A site built largely from loops poses a chemical problem: its exposed backbone groups need new hydrogen-bond partners when water is displaced, while its nonpolar side chains need a close fit. The target here, a glutaredoxin from Actinomycetota, presents such a site to a 77-residue minibinder. All structures and changes in binding come from computational prediction rather than laboratory measurement.

Target sequence: MTPGTTPQRPARITVVTAPGCHFCEQAHQTLSHLAADGAAIEIELVEAISPAGLALLAEHRPPMNPLVLVDGDYFSAGRLPIRKLQVLLDRRARTLTGVNSRG

Starting binder: GESFSYSFNFFYYAGDDIYAFQLYPDGRARVSRVSDSPRSYELAGLSVEELERELERERNREEVIRLARELLRRLRQ

Folding the sequences together gives this model.
Amino acid sequence: MTPGTTPQRPARITVVTAPGCHFCEQAHQTLSHLAADGAAIEIELVEAISPAGLALLAEHRPPMNPLVLVDGDYFSAGRLPIRKLQVLLDRRARTLTGVNSRG
Amino acid sequence: GESFSYSFNFFYYAGDDIYAFQLYPDGRARVSRVSDSPRSYELAGLSVEELERELERERNREEVIRLARELLRRLRQ
Repeated sequence: MTPGTTPQRPARITVVTAPGCHFCEQAHQTLSHLAADGAAIEIELVEAISPAGLALLAEHRPPMNPLVLVDGDYFSAGRLPIRKLQVLLDRRARTLTGVNSRG
Repeated sequence: GESFSYSFNFFYYAGDDIYAFQLYPDGRARVSRVSDSPRSYELAGLSVEELERELERERNREEVIRLARELLRRLRQ
């Protein structure tokens, strides 16, 4: 690993999902395409009716599937807002490179 | 595993209880308590009286019945 290619710590994207959920499938496909294109993300799928999934539903109380979290923070419910996600990931990348010195 | 075209659901939260309300493109409608002691009810085709009778012993029944009626009304829109 060379110094100029050290990967950024990936964003943990959690998708709380259920069988037959079209928006869940679309979210996973979209996230997979972003990862394949080089986005520093790590995708975690959590079944809504699992103990972990139920705990996340109880905590975040999304109105519908899928619940999507970024680094444990609520991001969206339902259809994945891809432009909003890209903005968030861009900000995260800038913060990790230290450009957030005055904030 | 079910036959999937497109299904849509929303959640209702009442204390520790979590309910999933599901609409299917083929006209089926279901409410499920999914938190503890899971239980499902099929709603399509029920009259108001049948709906109330079916959900009579359910926790949070007043709000669950109200939401179930709203779900069925939206299905017919």

Initially, binder Phe11, on the first strand, rests against target Leu57, Pro63, Met64 and Asn65 and shares a backbone hydrogen bond with Pro63. Binder Tyr13 lies against target Arg61 and Pro62, hydrogen-bonding to the proline's backbone. Every replacement is in the binder and is made on the baseline, the best design so far.

## Positions 5 and 13

What do Ser5Lys and Tyr13Met do? The variant ranks far worse and cannot be placed reliably on the target. Loop residue Ser5 only grazes target His22, so losing the ring and hydroxyl of binder Tyr13 seems the likelier cause.

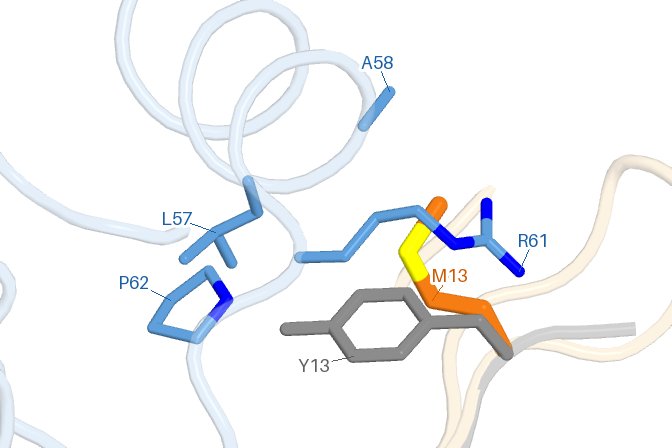
Tyr13Met is overlaid on the baseline pose near target Arg61 and Pro62, with the old side chain gray, the new orange and target residues blue. Throughout, dashed lines are the polar contacts of just the one model drawn; the description keeps to bonds found in a majority of the models.

## Positions 20 and 67

How do Ala20Met and Leu67Gln fare? They are predicted to stabilize the complex greatly, and both enter the baseline. On the second strand, methionine reaches target Ala18 where alanine has no lasting contact; helical position 67 stays out of the interface.

Binder Ser7 and Asn9 gain backbone hydrogen bonds to target Gly20 and Asn65, respectively, and binder Phe8 meets target Phe23. Methionine may help seat the first strand, though neither replacement is tested alone.

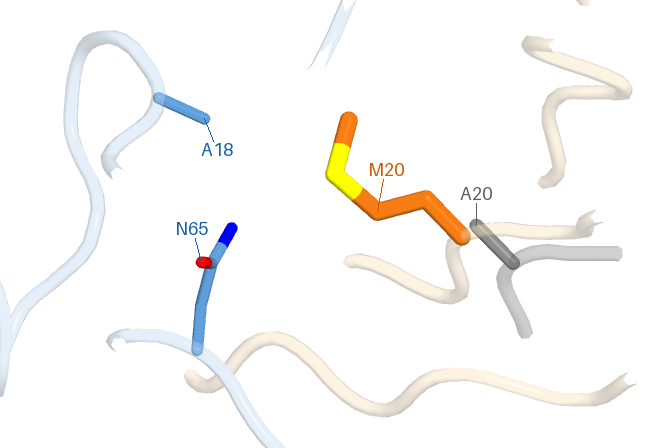
Ala20Met appears beside target Ala18 and Asn65.

## Positions 11 and 18

What follows from Phe11Met with Ile18Val? Predicted binding is worse. Methionine keeps most of the ring's partners but loses target Pro62, while the shorter valine, on the second strand, gives up target Leu57 and Ala58. Reduced nonpolar contact may outweigh a new hydrogen bond from binder Asn9 to target Asn65.

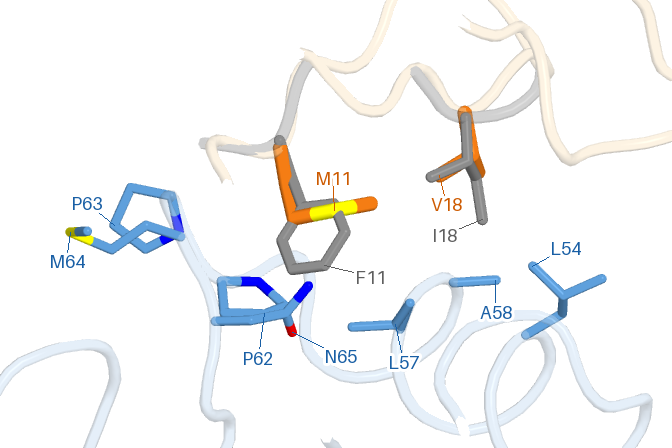
Phe11Met and Ile18Val are shown with target Leu57, Ala58 and Pro62.

## Positions 6 and 13

How does Tyr6Ala with Tyr13Asp compare? It ranks far worse. The binder shifts, and loop position 6 trades target His22 for Phe23. Aspartate forms a salt bridge with target Arg61 but loses Pro62, and binder Asn9 loses its backbone bond to target Asn65. The charge pair apparently cannot compensate for the altered fit.

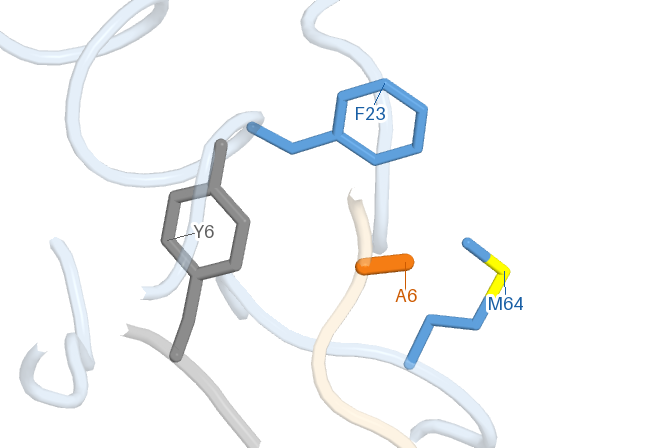
Tyr6Ala appears near target Phe23 and Met64, with the old binder overlaid on the new pose.

## Positions 8 and 18

What about Phe8Tyr and Ile18Leu? The pair is predicted to destabilize the complex greatly. Tyrosine keeps target Phe23 but loses His22, leucine only brushes target Leu54 and Leu57, and binder Tyr13 no longer packs against target Pro62. An added hydroxyl or a moved branch may be enough to upset a close fit.

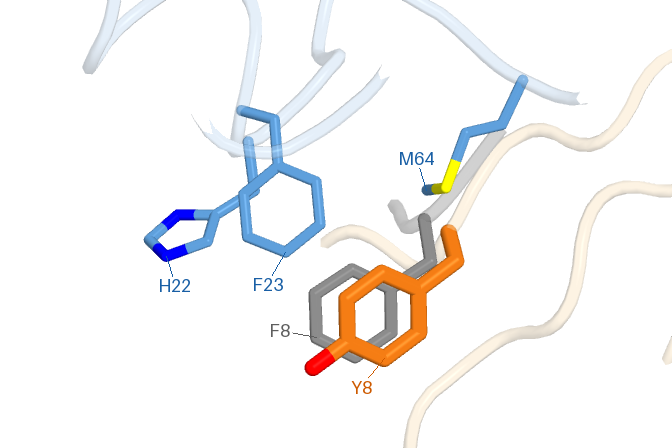
Phe8Tyr is drawn with target His22, Phe23 and Met64.

## Positions 10 and 11

Where do Phe10Ile and Phe11His leave the design? It ranks much worse. Isoleucine still touches target Met64. Histidine adds hydrogen bonds to target Asn65 and the Pro62 backbone, but packing against Pro62 disappears, as does binder Ser7's backbone bond to target Gly20. Burying a polar ring may cost more than its bonds repay.

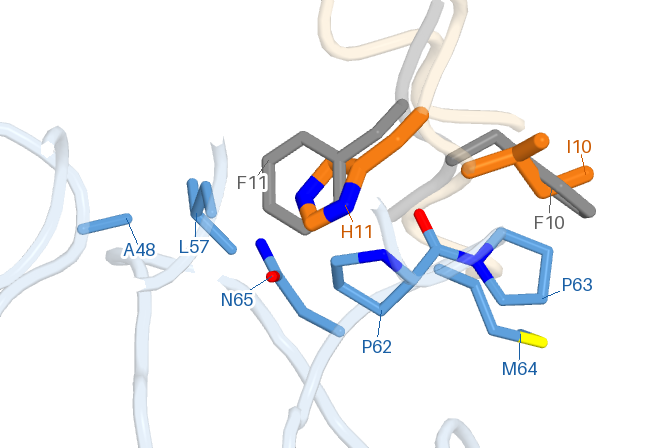
Phe10Ile and Phe11His appear along target Pro62 through Asn65.

## Positions 11 and 22

What happens with Phe11Lys and Gln22Phe? The variant is predicted to bind far worse, and no dependable pose emerges. Binder Gln22, on the second strand, scarcely reaches target Pro19, so a charge in the largely nonpolar setting of position 11 is the stronger suspect.

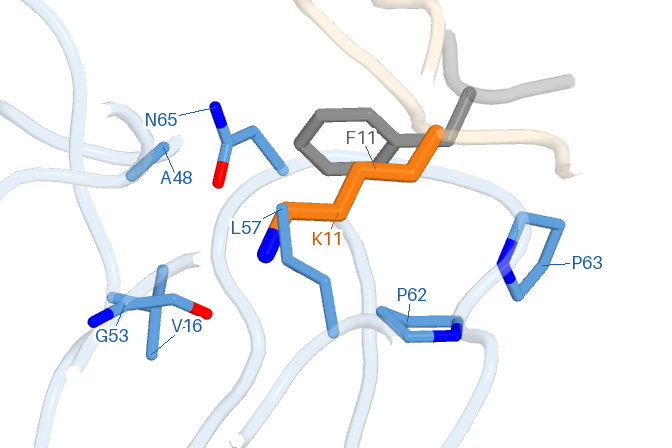
Phe11Lys is overlaid on the baseline pose near target Leu57, Pro62 and Pro63.

## Positions 6 and 38

What is the effect of Tyr6Thr and Pro38Gly? This variant ranks better and becomes the baseline. Threonine keeps contact with target His22, adds a hydrogen bond to it and reaches Gly20, although binder Val34 leaves target Leu54. A small hydroxyl-bearing residue seems to suit this spot. Position 38, on the fourth strand, has no lasting target contact either way but could contribute through the fold.

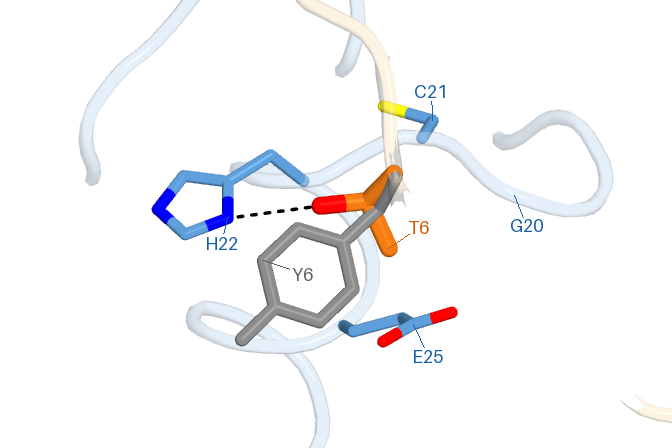
Tyr6Thr is shown beside target Gly20 and His22.

## Positions 6 and 74

How do Thr6Ser and Arg74Glu perform? Together they rank far worse. Serine retains a hydroxyl but loses the bond to target His22 and the contact with Gly20, and gains elsewhere do not compensate. Threonine's methyl group may orient its hydroxyl, though the charge reversal at helical position 74, outside the interface, could also matter.

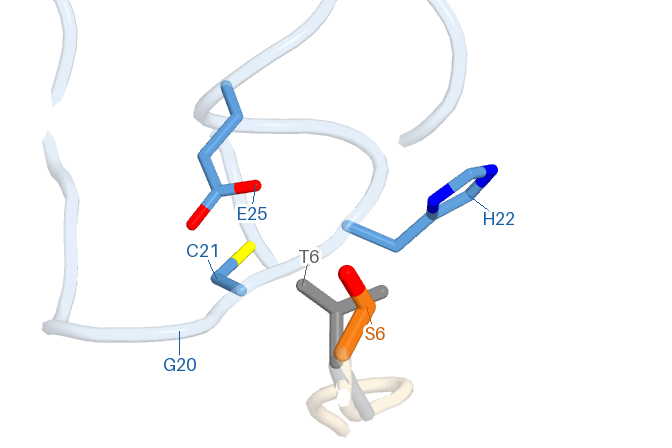
Thr6Ser appears with target Gly20 and His22.

## Positions 45 and 60

What comes of Gly45Pro and Asn60His? They are predicted to destabilize the complex strongly. Neither loop position holds a target contact before or after, and binder Val34 regains target Leu54, so the contacts do not explain the result.

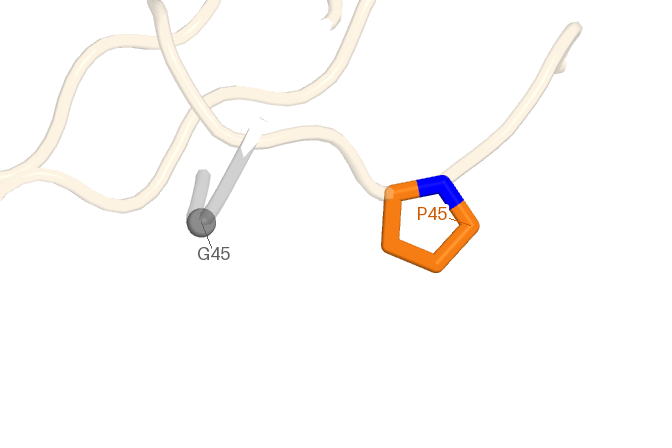
Gly45Pro is shown with the old binder overlaid on the new pose and no target residue nearby.

## Positions 7 and 20

How does the design respond to Ser7Val and Met20His? It ranks far worse, with no trustworthy pose. In the baseline, binder Ser7 pairs its backbone with target Gly20 and His22, while binder Met20 now only skims target Asn65. Branched valine may crowd that pairing, but histidine could share the blame.

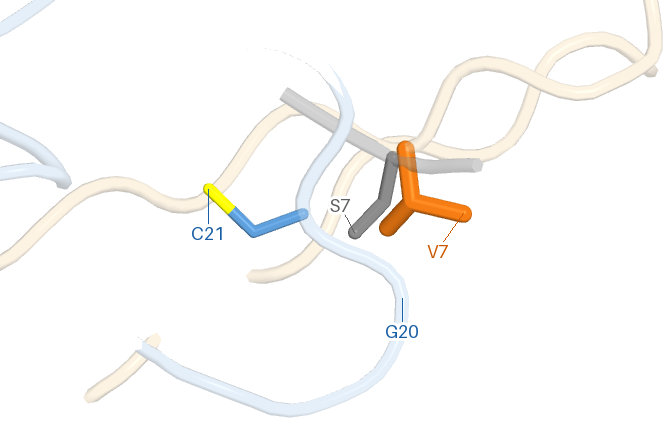
Ser7Val is drawn beside target Gly20 and Cys21.

## Positions 9 and 11

What do Asn9Arg and Phe11Tyr bring? Predicted binding is much worse. Arginine keeps asparagine's contacts and adds a hydrogen bond to the target Pro19 backbone. Tyrosine bonds to target Asn65 but loses Pro62, and binder Ile18 loses target Leu57. Extra hydrogen bonds again seem a poor trade for nonpolar fit.

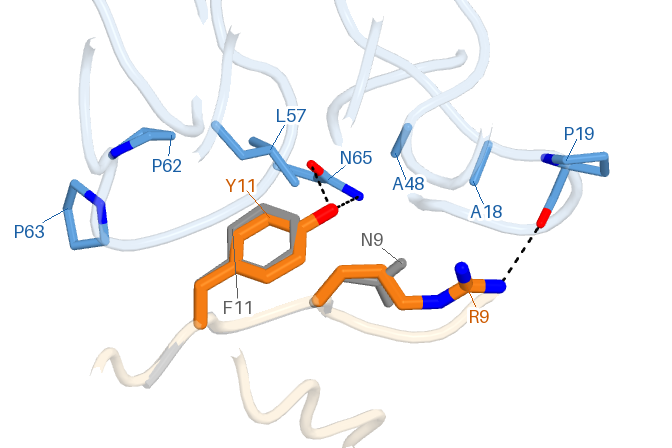
Asn9Arg and Phe11Tyr appear with target Pro19, Leu57, Pro62 and Asn65.

## Positions 6 and 9

Where does Thr6Ile with Asn9Ser rank? Far worse than the baseline. Isoleucine still touches target His22 but has no hydroxyl to bond with it, and loses Gly20. Serine preserves the backbone bond to target Asn65 but falls short of Cys21. Either loss could be responsible.

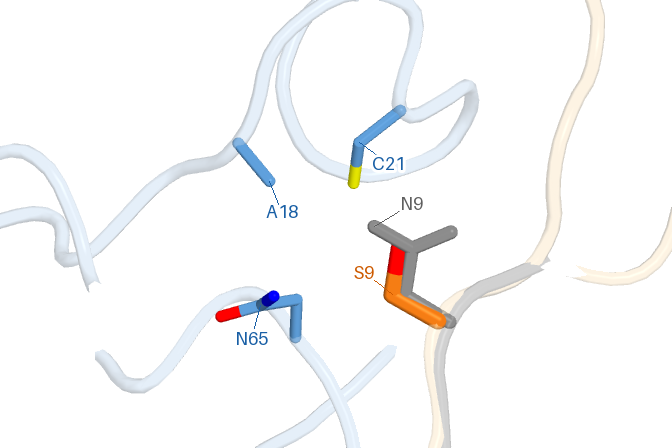
Asn9Ser is shown near target Cys21 and Asn65.

## Positions 7 and 10

What changes with Ser7Thr and Phe10Ser? The variant is predicted to bind far worse. Threonine touches and hydrogen-bonds to target Gly20, but backbone pairing with Gly20 and His22 disappears, and neighboring binder Thr6 and Phe8 lose contacts. Serine only grazes target Met64, probably being too small to replace a ring.

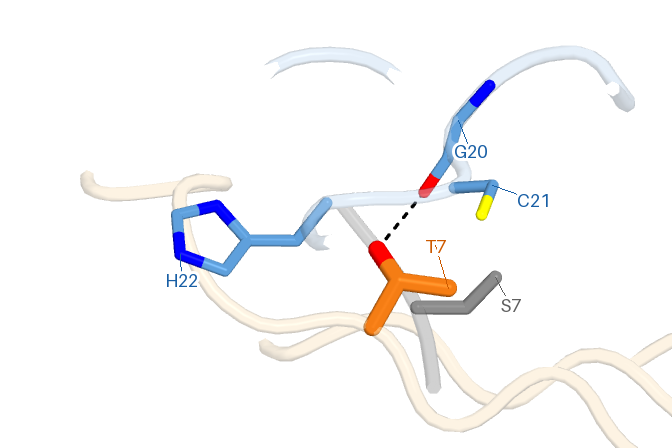
Ser7Thr appears beside target Gly20, Cys21 and His22.

## Positions 13 and 18

What if Tyr13Met accompanies Ile18Phe? The pair ranks far worse, and its placement is uncertain. Methionine lacks tyrosine's hydroxyl for bonding to target Pro62, and phenylalanine may be too bulky where isoleucine meets target Leu57.

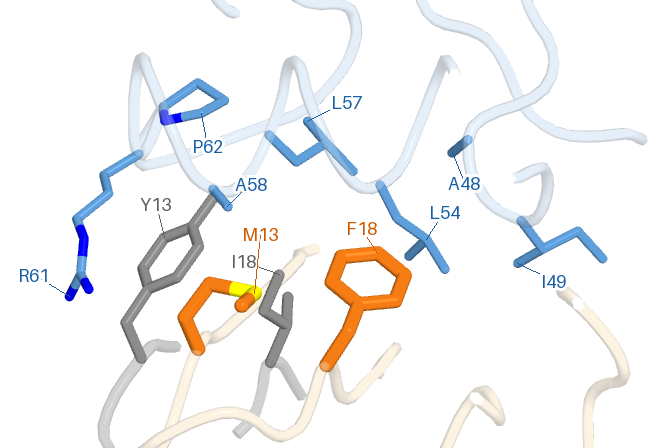
Tyr13Met and Ile18Phe are overlaid on the baseline pose near target Leu57, Arg61 and Pro62.

## Positions 7 and 8

How do Ser7Ala and Phe8Gly affect the complex? They are predicted to destabilize it. The binder moves, and its positions 6 to 8 release target Gly20, His22 and Phe23. Glycine removes an aromatic surface and may also loosen the strand.

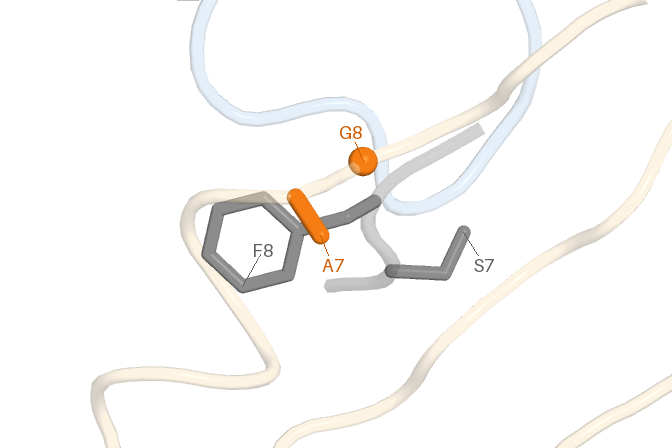
Ser7Ala and Phe8Gly are shown with the old binder overlaid on the new pose and no target residue nearby.

## Positions 34 and 35

What results from Val34Ala and Ser35Met? This variant ranks much worse. In this binder loop, position 34 exchanges target Ile49 for Leu54, while methionine, like serine, hardly reaches Leu54. The lost contact with Ile49 may contribute.

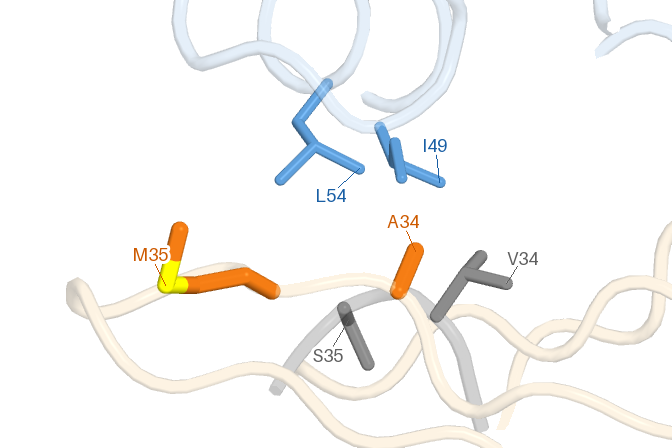
Val34Ala and Ser35Met appear with target Ile49 and Leu54.

## What the predictions favor

The best design carries Tyr6Thr, Ala20Met, Pro38Gly and Leu67Gln. It ranks far better than the start, and its interface is predicted with confidence.

Final binder: GESFSTSFNFFYYAGDDIYMFQLYPDGRARVSRVSDSGRSYELAGLSVEELERELERERNREEVIRQARELLRRLRQ

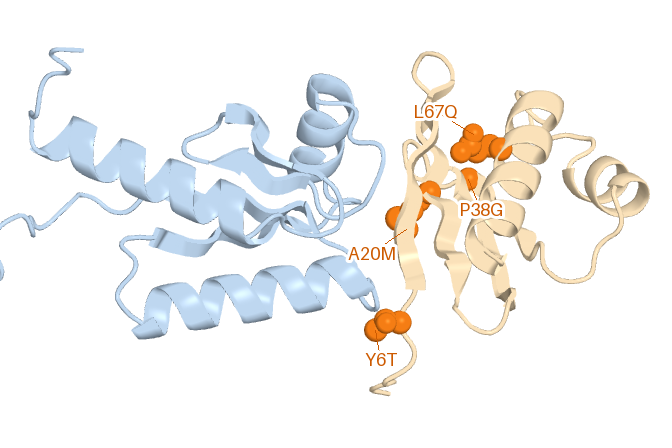
The final complex shows the target in pale blue and the binder in pale orange, with side chains that differ from the start as orange spheres.

The predictions favor a binder strand whose backbone pairs with target Gly20 and His22 at position 7, Asn65 at position 9 and Pro63 at position 11. Its preferred polar residues are compact: unbranched Ser7, Asn9 reaching target Cys21, and the adjoining Thr6 bonding to target His22.

Aromatic rings supply much of the packing. Binder Phe8 covers target His22 and Phe23, binder Phe10 meets target Met64, and binder Phe11 spans target Leu57 and Pro62 through Asn65. Binder Tyr13 offers a ring to target Arg61 and Pro62, plus a hydrogen bond. Branched, nonpolar Ile18 and Val34 support this strand against target Leu57 and Ile49, respectively.

Because replacements come in pairs, individual preferences remain inferences. With that caution, the predictions favor retaining Met20 with Gln67, and avoiding branching at 7, polar or charged groups at 11, reshaping at 18 and removal of these rings, even where a new hydrogen bond or salt bridge is on offer.